Sequence changes in a nanobody against an RrF2 family regulator

The target is an RrF2 family transcriptional regulator from Micrococcaceae: MRIRAFDDLVLRVLMVLNSQNSDTQITTQALAERVATPYNHVSKAITSLRKLGLVDARRGRNGGVRLTEAGQSATVGAVLRALDDREDVPDCRSAKGDCALLPACGLRSALHCAREAFYQELDGVLIR

The starting nanobody, numbered sequentially along its chain: QVQLQESGGGLVQAGGSLRLSCAASGRTEEVYRMGWFRQAPGTEREFVAAIGRILGFTYYADSVKGRFTISIDKAKNTVYLQMNSLKPEDTAVYYCAAEEVIDEYDDIYYWGQGTQVTVSS

Backbone model:
Amino acid sequence: MRIRAFDDLVLRVLMVLNSQNSDTQITTQALAERVATPYNHVSKAITSLRKLGLVDARRGRNGGVRLTEAGQSATVGAVLRALDDREDVPDCRSAKGDCALLPACGLRSALHCAREAFYQELDGVLIR
Amino acid sequence: QVQLQESGGGLVQAGGSLRLSCAASGRTEEVYRMGWFRQAPGTEREFVAAIGRILGFTYYADSVKGRFTISIDKAKNTVYLQMNSLKPEDTAVYYCAAEEVIDEYDDIYYWGQGTQVTVSS
């Protein structure tokens, strides 16, 4: 199983934030430069991290992005699991909603179990 | 487009306990945090507690730490506030709040109508 580009970006943003002093903030623009990624992609990563409760972000000249207490203790497995929005892999439904693989529900269950095993292996890995 | 309905308020003696509930309905998919604020007469609304919907991290005001516990039932989109060791200064209208993330900086806030908690001496 490979890590999606967005999930990799989220982890890289967290690594940059972990390299800062806990009381410092970094702008979204500075983050984008540090991770060598266009601003709009980093903006979306920050939005996702805010939804997870792992970062805070504020506007203004004293604003920026910083880790929350939860963000400081986040693990790779927890973050990747939380970002996983794929319930079915692959999406086998036709434009009309029919799926040729529906009778083979065992494959979907096996893929879910494999994906969970991948996250469980990473549950002990801090983002540093 | 999120509606919040509080319940569980009432009158209780000092040292007693109450449990507040807040059910969220409507378009709740983008709500990332739910919680409680309170307002006593003649004061500004103040933060009490909050919980993240996805990862379950909790946040408390210093004045309630150790006495109040927030929890969430994700299947029911319902947040609970267990209030123990209540003091007269906890008397207030308690408001449920929900936060929806719009982008990297901006949120929309939704508020319930409030439920009265009265703690007598």
């Amino acid at each position: 199983m490979r890590i999606r580009a967005f999930d990799d970006l989220v982890l890289r943003v967290l690594m940059v934030l972990n390299s800062q002093n806990s009381d410092t903030q970094i702008t979204t623009q500075a983050l984008a430069e540090r991770v060598a990624t266009p601003y709009n992609h980093v903006s979306k990563a920050i939005t996702s991290l805010r939804k997870l409760g792992l970062v805070d972000a504020r506007r203004g000249r004293n604003g920026g992005v910083r880790l929350t207490e939860a963000g400081q203790s986040a693990t790779v497995g927890a973050v990747l699991r939380a970002l996983d929005d794929r319930e079915d892999v692959p999406d086998c439904r036709s434009a009309k909603g029919d799926c040729a693989l529906l009778p083979a529900c065992g494959l979907r269950s096996a893929l879910h179990c494999a994906r969970e095993a991948f996250y469980q292996e990473l549950d002990g890995v801090l983002i540093r | 487009q999120v509606q919040l309905q509080e319940s569980g308020g009432g009158l209780v003696q000092a040292g007693g306990s109450l449990r507040l509930s807040c059910a969220a309905s409507g378009r709740t998919e983008e709500v990332y945090r739910m919680g409680w604020f309170r307002q006593a007469p003649g004061t500004e609304r103040e933060f009490v507690a909050a919980i993240g919907r996805i990862l379950g991290f909790t946040y408390y005001a210093d004045s309630v730490k150790g006495r109040f516990t927030i929890s969430i039932d994700k299947a029911k989109n319902t947040v609970y506030l267990q209030m123990n060791s209540l003091k007269p200064e906890d008397t207030a209208v308690y408001y449920c709040a929900a936060e929806e993330v719009i982008d990297e900086y901006d949120d929309i806030y939704y508020w319930g109508q409030g439920t009265q908690v009265t703690v007598s001496s």

Every structure and every effect on binding described here comes from computation, not from experiment.

Q: In the nanobody's CDR3, Y105 rests against target A57, R58 and R59, and D106 forms a salt bridge with R59. What does Y105D+D106E do?

A: Predicted affinity is lower, so the starting design remains the template, the best design so far. No reliable binding pose emerges, though losing the aromatic ring is a plausible cause.

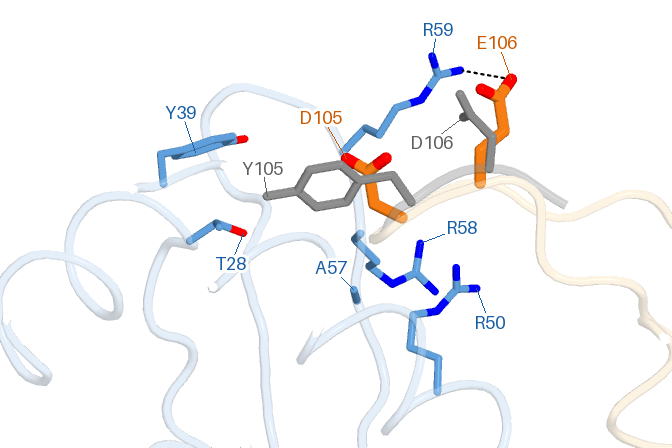
Y105D+D106E near target A57, R58 and R59, with old side chains gray, new ones orange and target residues blue. Each close-up shows one of several predicted models, with close polar atoms joined by dashes; the text follows the consensus of the predictions, so the two can differ.

Q: E104 in CDR3 hydrogen-bonds to target T28, Y39 and S43, lies against S43 and I46, and has a backbone hydrogen bond with T47. How does E104Q fare?

A: It gives higher predicted affinity and becomes the template. The contacts are the same, so the likely explanation is that a neutral amide makes those bonds without the cost of partly burying a charge.

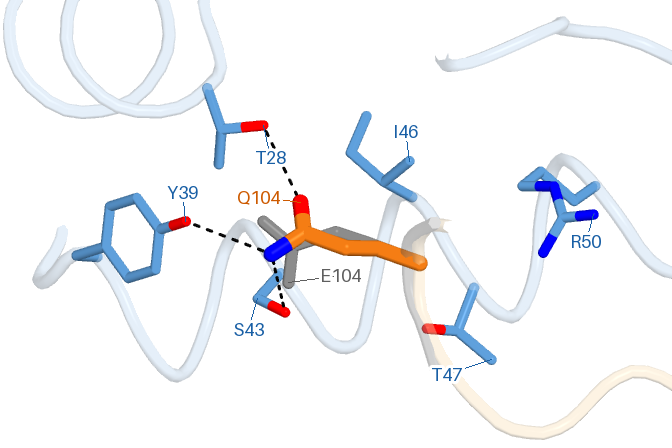
E104Q among target T28, Y39, S43, I46 and T47.

Q: D107 in CDR3 forms a salt bridge with target R50. What happens with D107W?

A: Predicted affinity is lower, and the change is dropped. The tryptophan leans on R50, binder Y105 gains a hydrogen bond to target T28, and binder D106 gains a backbone bond to R50. Apparently these do not repay the lost charge pair.

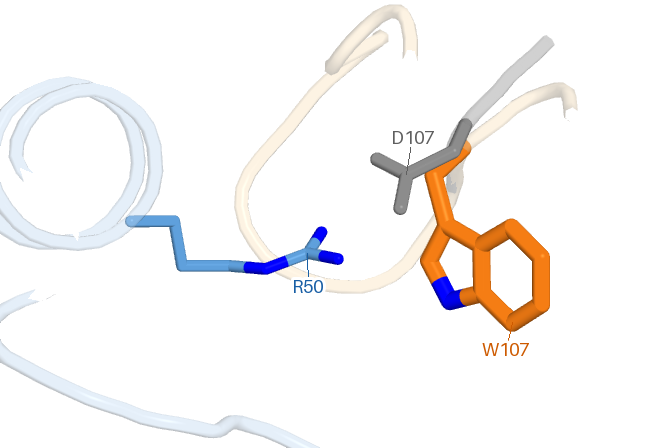
D107W beside target R50.

Q: What if D107M puts a flexible, nonpolar chain in place of that same partner of target R50?

A: This round also lowers predicted affinity, so D107 stays. Methionine only grazes the arginine, which again suggests that the negative charge matters.

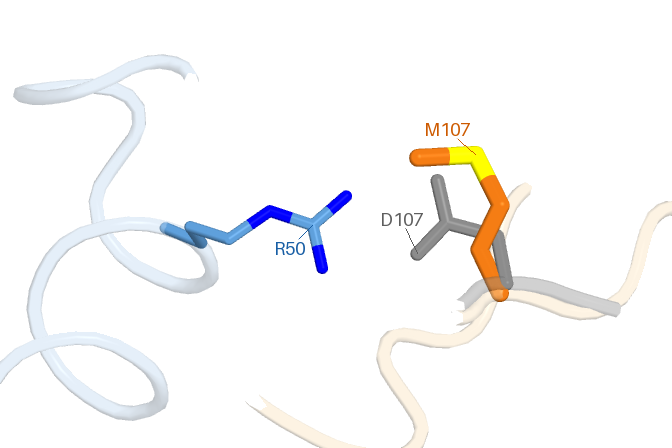
D107M beside target R50.

Q: I54 in CDR2 touches target K51 and L52, while binder D106 pairs with target R59. Where does I54V+D106E land?

A: Its predicted affinity is lower than the template's. Valine keeps L52 but loses K51, and glutamate preserves the salt bridge. Either reduced packing or the longer acid could be responsible.

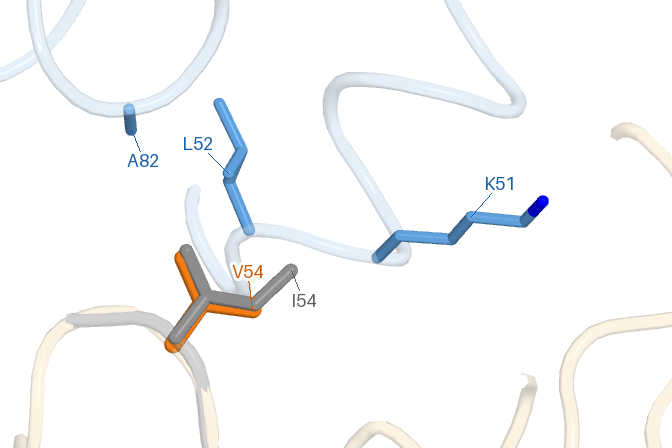
I54V near target K51, L52 and A82.

Q: L55 in CDR2 nestles against target L52, L54 and A82, and binder Y105 lies along target A57 to R59. What comes of L55Y+Y105H?

A: Predicted affinity is far lower, and the template stands. The variant cannot be placed with confidence. Tyrosine may crowd the nonpolar patch, or histidine may cover its site less well.

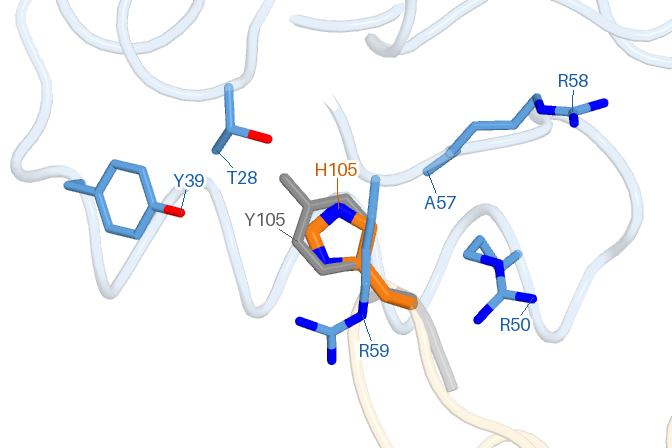
Y105H near target A57, R58 and R59.

Q: F57 in CDR2 contacts target A70, and V101 in CDR3 sits against target R50 and K51. What about F57M+V101Q?

A: The pair is set aside, with much lower predicted affinity and no trustworthy pose. Both changes swap a fairly rigid hydrophobic group for a flexible one, which might loosen the fit.

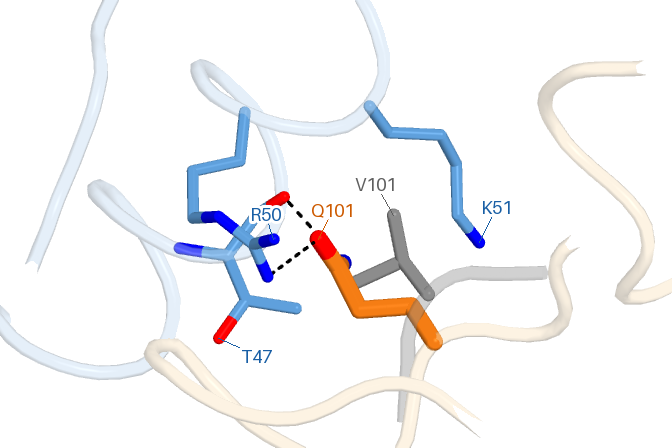
V101Q near target T47, R50 and K51.

Q: Binder Q104 hydrogen-bonds to target T28, Y39 and S43, and binder D106 pairs with target R59. What is the effect of Q104T+D106G?

A: Predicted affinity comes out lower, and neither is kept. Threonine touches target I46 and has backbone bonds with T47 and R50, but the bonds to T28, Y39 and S43 are gone, probably beyond its reach. Glycine gives up the salt bridge and only brushes R50. A new bond from binder Y105 to T28 seems insufficient compensation.

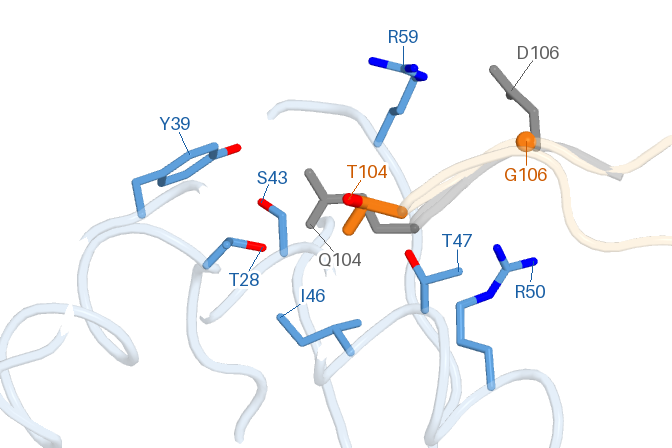
Q104T+D106G with target T28, Y39, S43, R50 and R59.

Q: Binder V101 meets target R50 and K51, and binder Y105 meets target A57, R58 and R59. How does V101I+Y105F compare with the template?

A: Predicted affinity is higher, and both changes are carried forward. Each residue keeps its partners. Isoleucine may fill more space along the nonpolar stems of R50 and K51, and the tyrosine hydroxyl appears dispensable, but the credit cannot be divided between them.

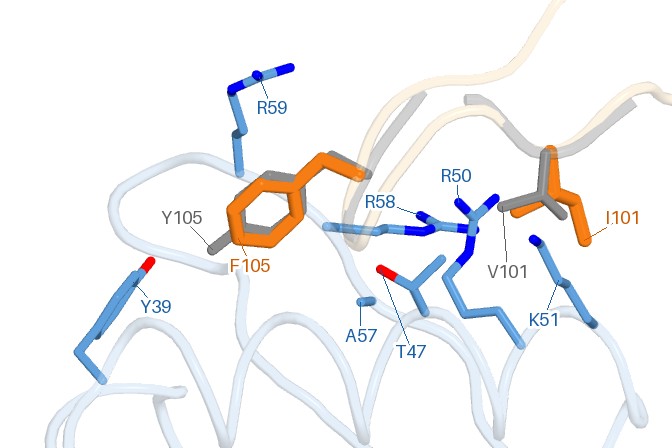
V101I+Y105F with target R50, K51, A57, R58 and R59.

Q: E30 in CDR1 forms a salt bridge with target K51, and binder Q104 bonds to target T28, Y39 and S43. What follows from E30D+Q104Y?

A: Far lower predicted affinity follows, leaving the template as it is. With no dependable pose, one can only suspect that tyrosine is too bulky for the polar site or that the shorter acid reaches K51 poorly.

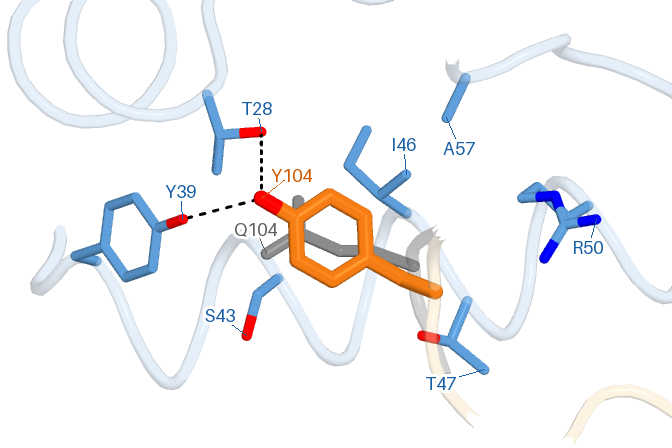
Q104Y among target T28, Y39, S43 and I46.

Q: Y32 in CDR1 lies against target K51. What does Y32W bring?

A: It lowers predicted affinity and is not adopted. Tryptophan still touches K51 and also reaches target G53, so the contacts do not explain the decline.

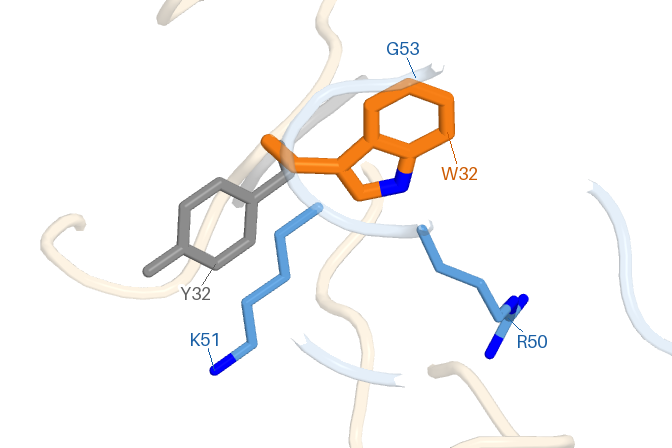
Y32W near target R50, K51 and G53.

Q: Y59 in CDR2 just skims target G53, and binder D106 has its salt bridge with target R59. How does Y59F+D106N turn out?

A: Predicted affinity is about the same, and the template is retained. Phenylalanine stays on the fringe, while asparagine hydrogen-bonds to R59. A neutral polar partner may therefore be enough for this arginine.

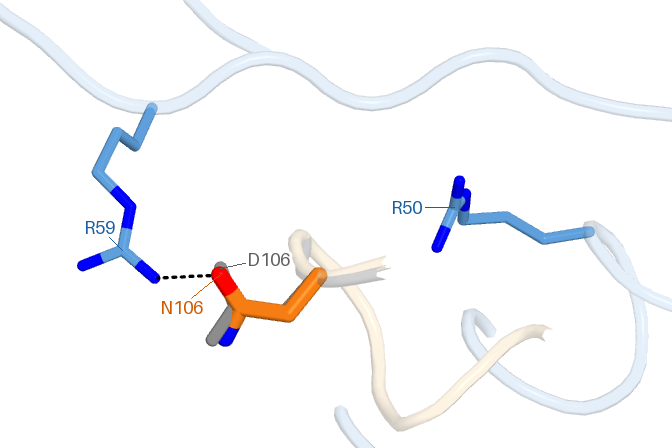
D106N near target R50 and R59.

Q: Binder E30 and D106 form salt bridges with target K51 and R59, respectively. What happens with E30Q+D106W?

A: The variant has lower predicted affinity and is discarded. Glutamine hardly reaches K51, and tryptophan makes a backbone bond with target R50 instead of engaging R59. Losing either partner could account for the result.

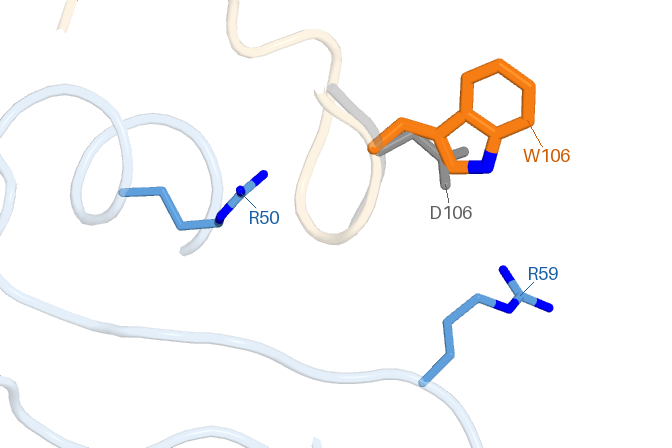
D106W near target R50 and R59.

Q: Binder I54 rests on target L52, and binder Q104 occupies the site around target T28, Y39 and S43. What does I54F+Q104Y do?

A: Predicted affinity is much lower, so the template holds. No convincing pose is found. Both rounds containing Q104Y end this way, which points toward the tyrosine, although neither tests it alone.

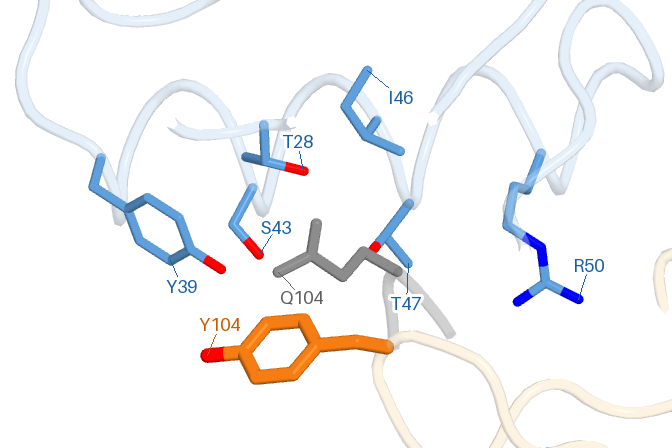
Q104Y with target T28, Y39, S43 and T47.

Q: Binder Y32 touches target K51, and binder D107 pairs with target R50. How does Y32D+D107E fare?

A: With higher predicted affinity, it becomes the template. Aspartate stays against K51 and forms a salt bridge with it, while binder E30 loses its own. Binder I101 gains a backbone bond to K51, and E107 keeps the bridge to R50. The lysine may be better served by this arrangement, though the longer acid at 107 could also contribute.

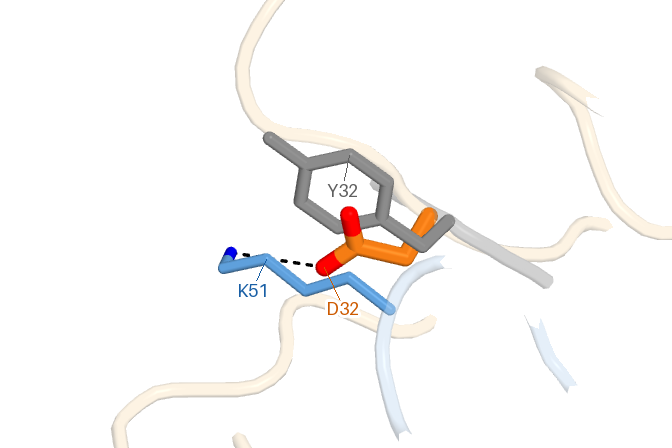
Y32D beside target K51.

Q: In CDR3, I101 lies against target R50 and K51 with a backbone bond to K51, and D103 has a backbone bond to R50. What comes of I101P+D103E?

A: Predicted affinity is far lower, and both changes are rejected. The pose is uncertain, but proline restricts the backbone and lacks an amide hydrogen, so it may disrupt the loop's bonding. The part played by D103E is unknown.

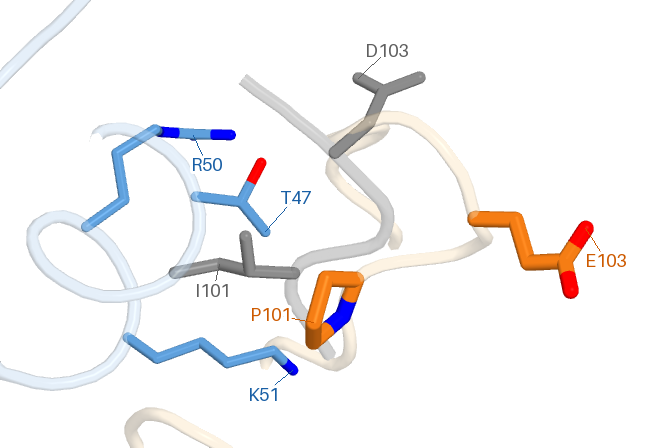
I101P+D103E laid onto the earlier design's pose, near target T47, R50 and K51.

The best design overall carries Y32D+V101I+E104Q+Y105F+D107E. Its predicted affinity is far higher than that of the start, and its interface is modelled with confidence.

Its sequence is: QVQLQESGGGLVQAGGSLRLSCAASGRTEEVDRMGWFRQAPGTEREFVAAIGRILGFTYYADSVKGRFTISIDKAKNTVYLQMNSLKPEDTAVYYCAAEEIIDQFDEIYYWGQGTQVTVSS

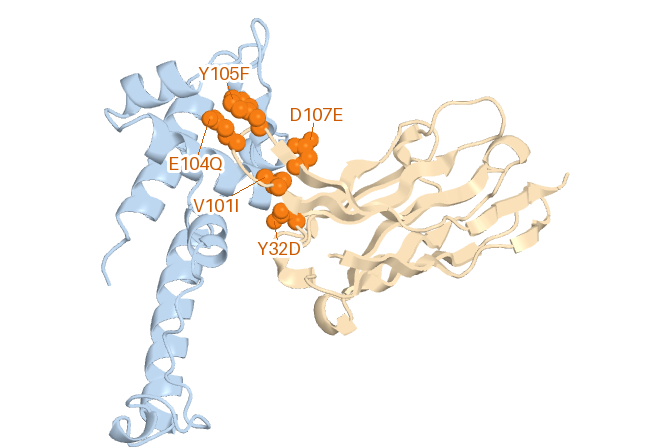
The whole final complex, with the target pale blue, the binder pale orange and side chains that differ from the start as orange spheres.

Against this target, the predictions favor an interface carried largely by CDR3. Glutamine is the preferred residue at binder position 104, where it reaches target T28, Y39 and S43 without a charge. Around the target's basic residues, the predictions favor an acid at 107 for R50 and an acid near K51, supplied by position 32 in the best design. For target R59, either aspartate or asparagine at 106 appears to serve.

The favored nonpolar contacts come from binder I101 against target R50 and K51, binder F105 along target A57 to R59, and the original CDR2 residues I54, L55 and F57 over target L52, L54, A70 and A82. The predictions argue against nonpolar replacements at binder position 107 and tryptophan at 32. Less firmly, because these changes come in pairs, they also discourage tyrosine or threonine at 104, aspartate or histidine at 105, glycine or tryptophan at 106, proline or glutamine at 101, and resizing the hydrophobic residues of CDR2.